# Tuning a minibinder against a MOSC domain protein

The target is a MOSC domain protein from the Bacteroidota/Chlorobiota group: MDDARLAAYLQALEALRFDPIGRVVYLVESPEPGVHLLRAELPLEEGVGCPGDHARRHTPGREVSAMSLEVLRVLRVRPEVPGDNLILEGIDLRALRPGDRLLVGEVVLERSDRPHQPCGTFRARTSPEAFEAVAQTGLRGALFTVRRGGVVQVGDPVRKL

The starting design is a 63-residue minibinder: MILEINFAYDPDDETYIVAVRLSSDDDYGSYVEIAFEDPEDIAEKTEEAVEEVIEEAEEEAAR

Predicted complex (target, then binder):
Amino acid sequence: MDDARLAAYLQALEALRFDPIGRVVYLVESPEPGVHLLRAELPLEEGVGCPGDHARRHTPGREVSAMSLEVLRVLRVRPEVPGDNLILEGIDLRALRPGDRLLVGEVVLERSDRPHQPCGTFRARTSPEAFEAVAQTGLRGALFTVRRGGVVQVGDPVRKL
Amino acid sequence: MILEINFAYDPDDETYIVAVRLSSDDDYGSYVEIAFEDPEDIAEKTEEAVEEVIEEAEEEAAR
Repeated sequence: MDDARLAAYLQALEALRFDPIGRVVYLVESPEPGVHLLRAELPLEEGVGCPGDHARRHTPGREVSAMSLEVLRVLRVRPEVPGDNLILEGIDLRALRPGDRLLVGEVVLERSDRPHQPCGTFRARTSPEAFEAVAQTGLRGALFTVRRGGVVQVGDPVRKL
Repeated sequence: MILEINFAYDPDDETYIVAVRLSSDDDYGSYVEIAFEDPEDIAEKTEEAVEEVIEEAEEEAAR
């Protein structure tokens, strides 16, 4: 653990400002373990999440995951690396409460009761400092249930309903 | 230039991963991840991931 690097991450993350209107910047499909693919569009289905993800990713309460591009920029992590389906700019994912809804293009997502916490794979994919920084700030991202399906496109608007 | 090698078990996928990154101070760099089921394969998969990350970095430099 590099304490200076951690302190720098914490300072930059706590300084982040988010917008009330966001957009989709990257979309990620994980068809196999260890495979994270950037896509121009991503189908999302109620009761499933992302059908192109491998079957173990189709778990109730975490059908779709999202991460803030602003956070990944601070951490200097490529958008596909953590494995989240939606990489969003502008929306404050940490401010969402369970049951809050996002409109993402034509898709409606509901913030799950399950928190999106960093785990050993996040640490391995990034660094000990990145892991600790998102753990302390609560900026790992958010998990969702699909309430209205559709196809998300890169560039789609994102807003809280 | 820094080569980082990290290992984790993913209980959701029931697989191990080896994650390898080849980077510079201000750049995330090149990244390779390999998932595998048998922990006895760690040395082989690590060697494979390192070889792949070097190849990816060379390809990126040639663009």

The target site is rich in arginine, including R56, R62, R76, R78, R114 and R125, with smaller uncharged residues such as P33, V81, T121 and A124 among them. The binder meets it mainly with three strands and their connecting loops.

Every structure here is computed rather than measured, and each effect reflects how a prediction model rates the interface. Each round mutates the reference, meaning the best design so far.

Round 1. Here is the call for T15V/A19V/S24E: predicted binding is up sharply. On strand 2, binder A19 only grazes target A124, whereas the larger valine rests against both A124 and R125, plausibly filling a gap. Binder V15 keeps threonine's contact with target P33, and loop position 24 makes no lasting contact either way. Binder D13 also gains a salt bridge to target R62. No mutation can take sole credit, and all three enter the new reference.

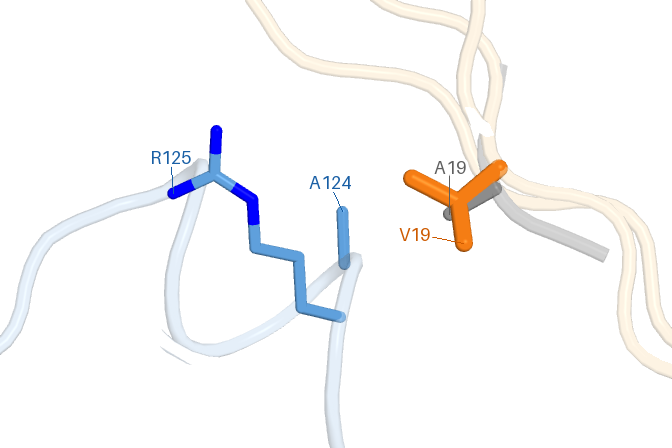
A19V beside target A124 and R125, with the old side chain in gray, the new one in orange and target residues in blue. These views use one predicted model apiece and draw its polar contacts as dashes; the description keeps to bonds found in a majority of the models.

Round 2. D12Q/V19L/Y31Q: a much worse binder, by prediction. In the binder's loop, Q12 hydrogen-bonds to target R62 but gives up aspartate's salt bridges to R62 and R114. Leucine at 19 loses target A124, and glutamine at 31, on strand 3, lacks the tyrosine ring's packing against target R78 and V81. Both charge pairing and fit appear to suffer.

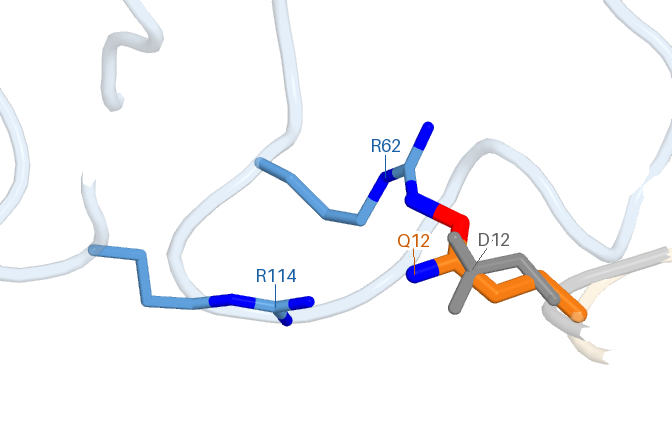
D12Q with target R62 and R114.

Round 3. Relative to the reference, D12W/D13F is predicted to bind far worse. Both aromatic rings find contacts, W12 with target T59 and R62, and F13 with target P33 and H54. But the loop loses its salt bridges and its hydrogen bond to target H54, and bulk seems a poor substitute.

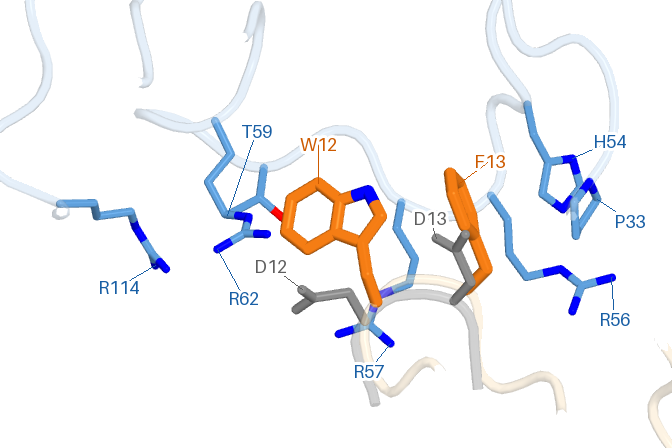
D12W and D13F among target P33, H54, T59, R62 and R114.

Round 4. Engineered into the reference, N6M/F7Y/E33K greatly loosens modelled binding. In the reference, binder N6 on strand 1 hydrogen-bonds to the backbone of target A124, which binder F7 only brushes. Binder E33 on strand 3 pairs with target R125, so a lysine there could be repelled. The variant cannot be placed reliably, however, and its contacts are unknown.

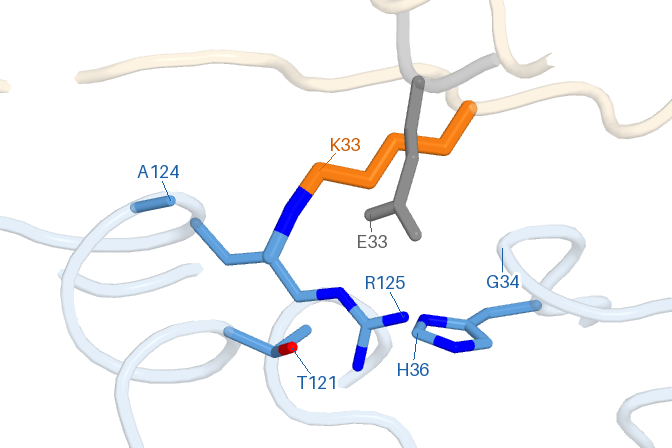
E33K near target G34, H36 and R125.

Round 5. Variant N6I/D13V/E33H, modelled against the target: a large loss in affinity. The mutations remove side chains that hydrogen-bond to target A124 and H54 and pair with target R62 and R125. Losing those polar links is a plausible cause, though the new complex is too uncertain to inspect.

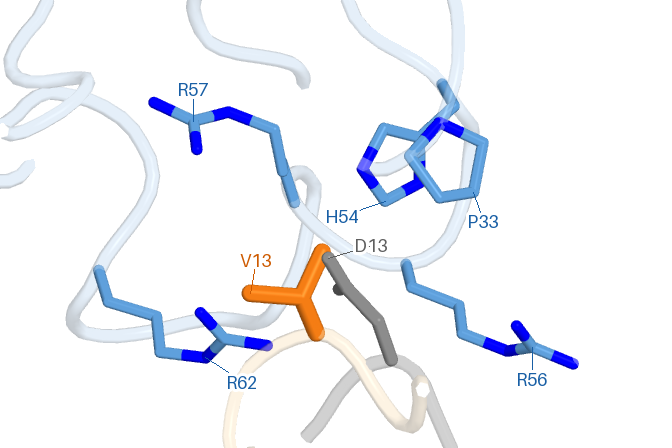
D13V near target P33, H54 and R62.

Round 6. Here is the call for A8R/E14K/E33D: computed binding is down steeply. A long arginine replaces the alanine lying against target G120 and T121, lysine replaces the acid paired with target R56, and the acid serving target R125 shortens. Crowding and repulsion are reasonable suspects, but no dependable binding geometry emerges.

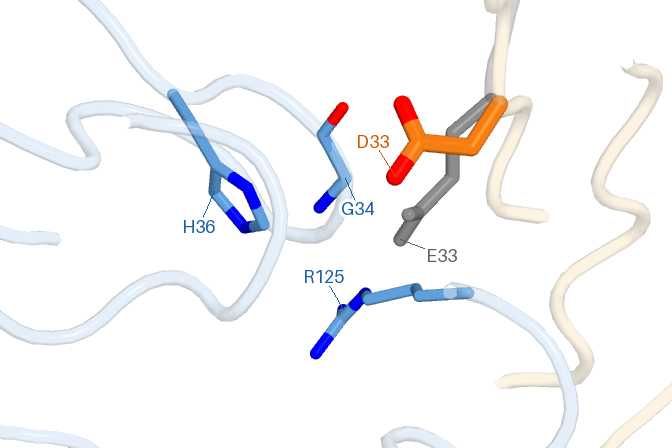
E33D, laid onto the earlier design's pose, with target G34, H36 and R125.

Round 7. D12M/E14K/D26K: a worse binder in the model. The three positions still touch target R62, R56 and R76, respectively, but the salt bridges from binder 12, 13 and 14 vanish. Touching these arginines seems to be worth less than complementing their charge.

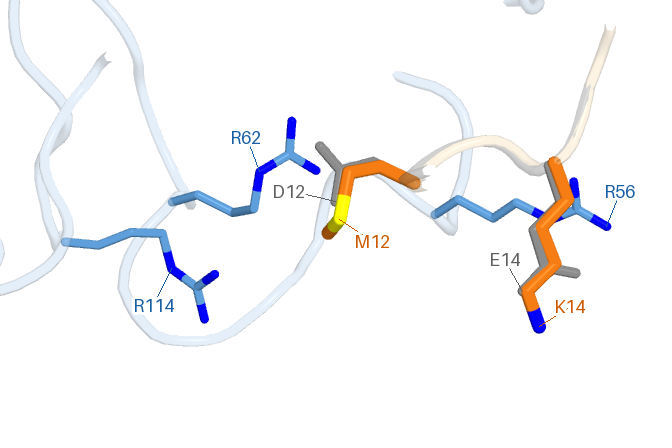
D12M and E14K with target R56, R62 and R114.

Round 8. Relative to the reference, N6Q/V19A is expected to bind much worse. Binder Q6 still touches target A124 but lacks asparagine's hydrogen bond, while alanine at 19 falls short of target R125. Binder I17, Y31 and E33 pick up packing against that arginine, apparently without making up the difference.

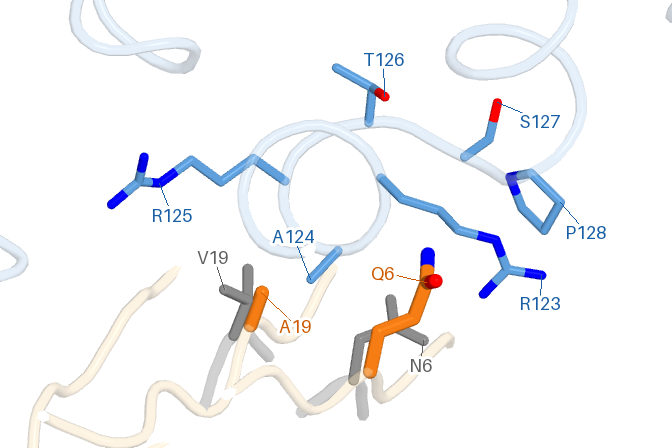
N6Q and V19A with target A124, R125 and their neighbors.

Round 9. Built into the reference, I17K/D27N severely weakens predicted binding. Binder I17 on strand 2 sits against target T121, while loop residue D27 has no regular partner. The likelier problem is a positive charge replacing a hydrophobic group near target R125, although the model settles on no trustworthy arrangement.

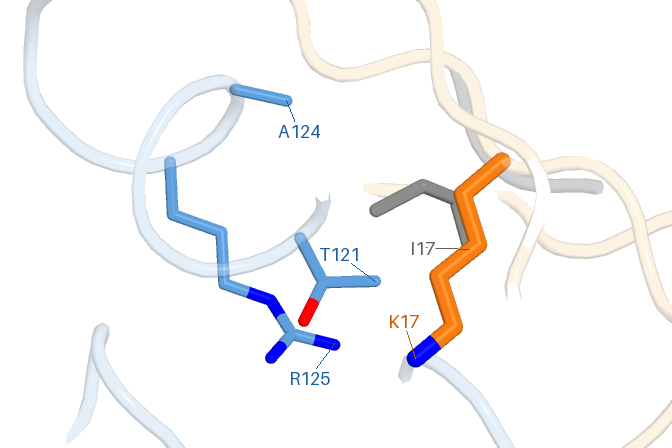
I17K, laid onto the earlier design's pose, with target T121, A124 and R125.

Round 10. Variant Y9S/V19L/E33Q, assessed against the target: a large loss in predicted affinity. Leucine again misses target A124, suggesting that position 19 needs the right shape as well as hydrophobicity. Binder Q33 trades a salt bridge with target R125 for a hydrogen bond. Position 9 hardly engages the target in either form, and binder D12 and D13 each lose a salt bridge.

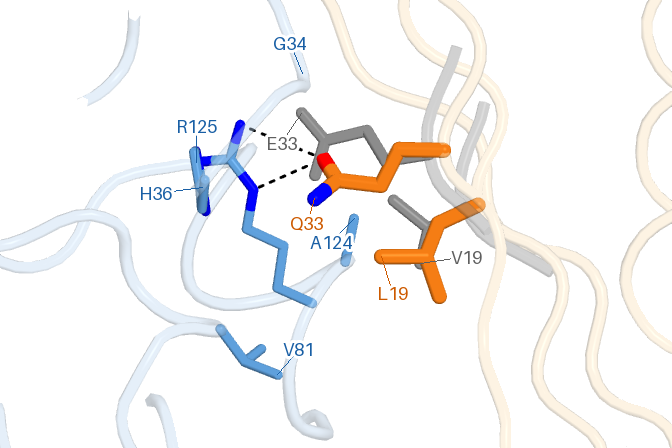
V19L and E33Q with target G34, A124 and R125.

Round 11. Here is the call for F7S/Y28E/I42L: modelled binding is down. Binder Y28, in a loop, lies against target R78 and V81 and hydrogen-bonds to the backbone of R125. Glutamate gains a salt bridge to R78 but loses the other two partners, seemingly a poor exchange. Binder position 7 stays at the fringe, and helix position 42 has no stable target contact.

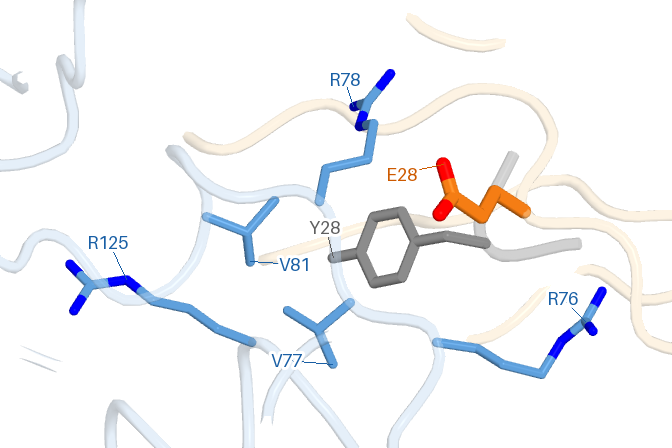
Y28E with target R78, V81 and R125.

Round 12. E14N/I17Q/D26Q: a far worse binder, as computed. Asparagine at 14 loses the salt bridge to target R56, while Q26 still touches target R76. Binder Q17 hydrogen-bonds to target T121, yet binder A8 and D10 lose their packing there. This patch may prefer close nonpolar contact to an added polar bond.

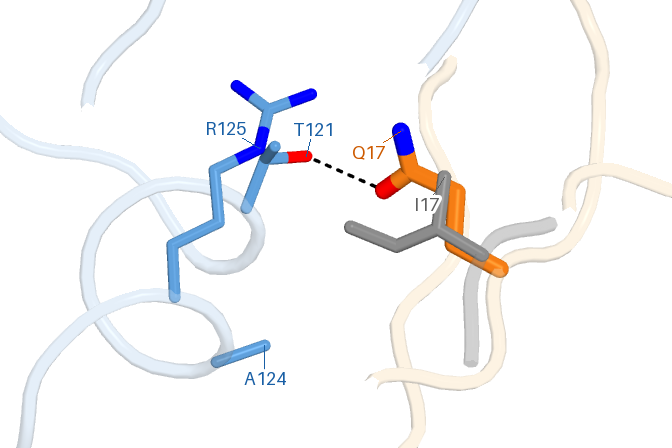
I17Q with target T121, A124 and R125.

Round 13. Relative to the reference, D12F/D13V binds far worse in the prediction. The new side chains still touch target R62 and H54, respectively, but cannot supply the aspartates' salt bridges or hydrogen bond. As in round 3, a hydrophobic pair looks ill suited to this loop.

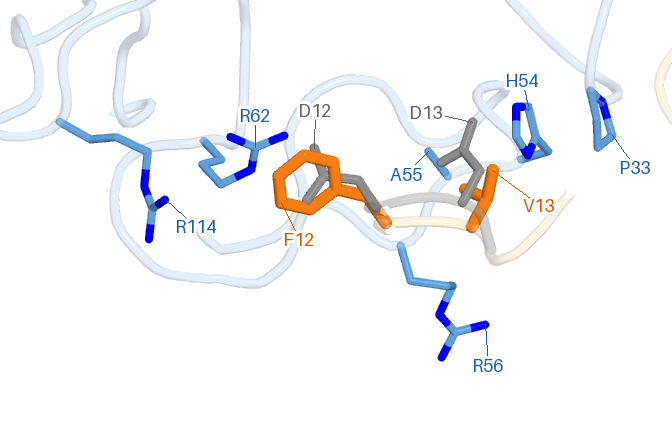
D12F and D13V with target H54, R62 and R114.

Round 14. Introduced into the reference, D13L/E14A greatly loosens computed binding. Leucine leaves target H54 and R62 for P33 and R56, while alanine scarcely reaches R56. The salt bridges at both positions are gone, which probably outweighs the new packing.

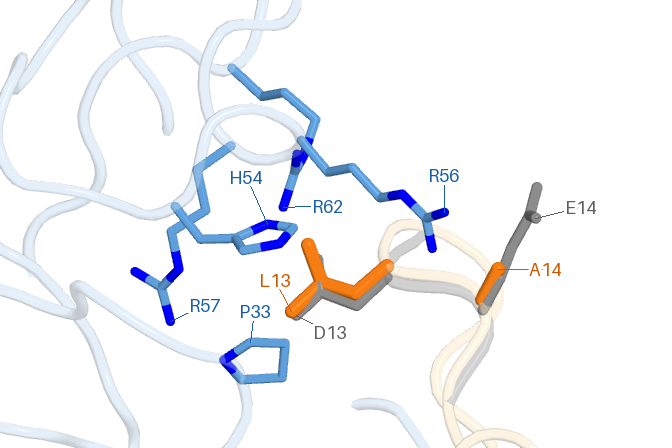
D13L and E14A with target P33, H54, R56 and R62.

Round 15. Variant I2D/Y28E/A43S, modelled against the target: a loss in affinity. Binder positions 2 and 43 make no persistent target contact before or after. E28 again pairs with target R78 at the expense of tyrosine's packing and hydrogen bond. A second loss with different accompanying mutations strengthens the case for tyrosine.

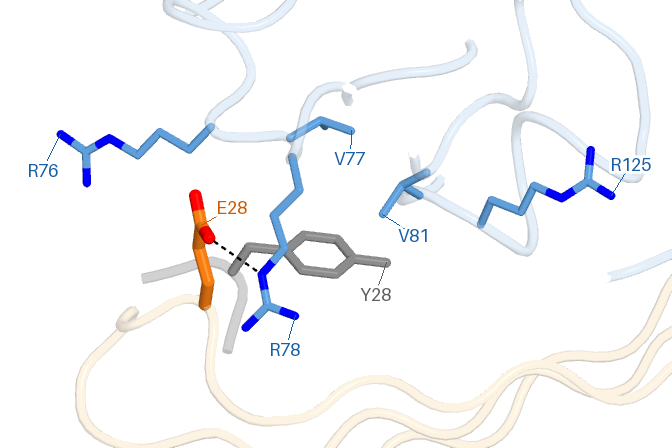
Y28E among target R76, V77, R78, V81 and R125.

Round 16. Here is the call for F7S/E56K: predicted binding is up. Serine, like phenylalanine, only skims target A124. Binder helix residue E56 paired with target R78 in the starting design, but has no consistent contact in the reference, and neither does K56. Elsewhere, binder Y31 gains packing and a hydrogen bond with target E80, while binder N6 loses its hydrogen bond. The mutated residues' own contacts do not explain the gain. Both mutations join the reference.

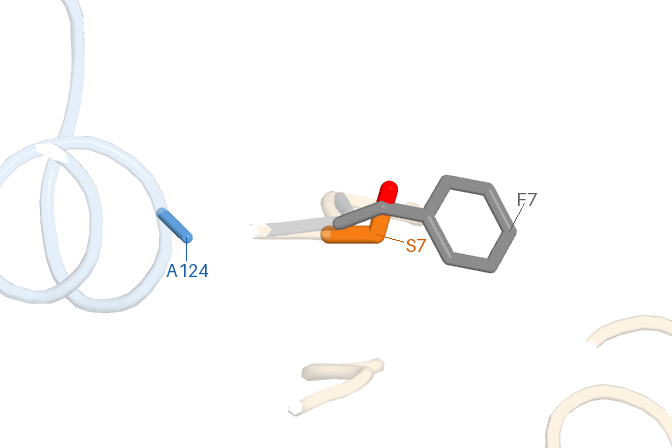
F7S beside target A124.

Round 17. N6Q/V19A, now on the updated reference: a much worse predicted binder. Alanine again loses target R125, and binder Y31 shifts from target R78 and E80 to R125. Position 6 touches target A124 either way and has no hydrogen bond to lose this time, which points toward V19A as the costlier mutation.

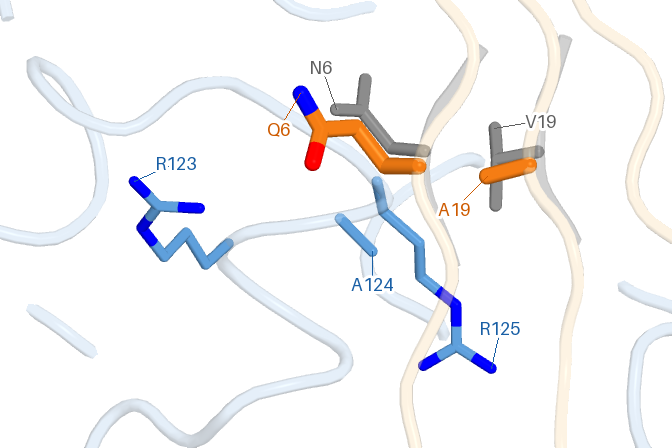
N6Q and V19A with target R123, A124 and R125.

The best design comes from round 16, carries T15V/A19V/S24E and F7S/E56K, and is predicted to bind far better than the start: MILEINSAYDPDDEVYIVVVRLSEDDDYGSYVEIAFEDPEDIAEKTEEAVEEVIEKAEEEAAR

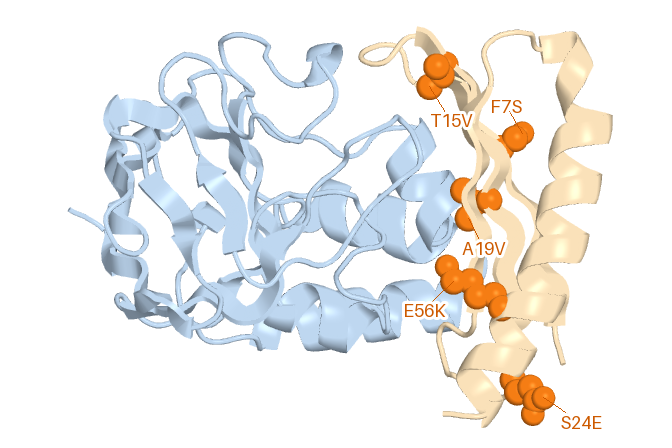
The final complex, with the target in pale blue, the binder in pale orange and side chains that differ from the start as orange spheres.

What does this target want? Mutations always came in groups, so preferences at single positions are inferences. The predictions favor acids facing the target's arginines: binder D12 and D13 at target R114 and R62, binder E14 at target R56, and binder E33 at target R125.

They also favor compact nonpolar side chains on the strands, with binder A8 and I17 against target T121, and valine at 19, in preference to alanine or leucine, spanning target A124 and R125. Tyrosines at binder 28 and 31 add ring packing around target R78 and V81, plus hydrogen bonds.

The predictions argue against neutralizing or reversing the paired acids, making position 17 polar, or trading away those tyrosines. Placement seems to matter more than net charge, since the best design accepts a lysine at binder 56, outside the steady contacts.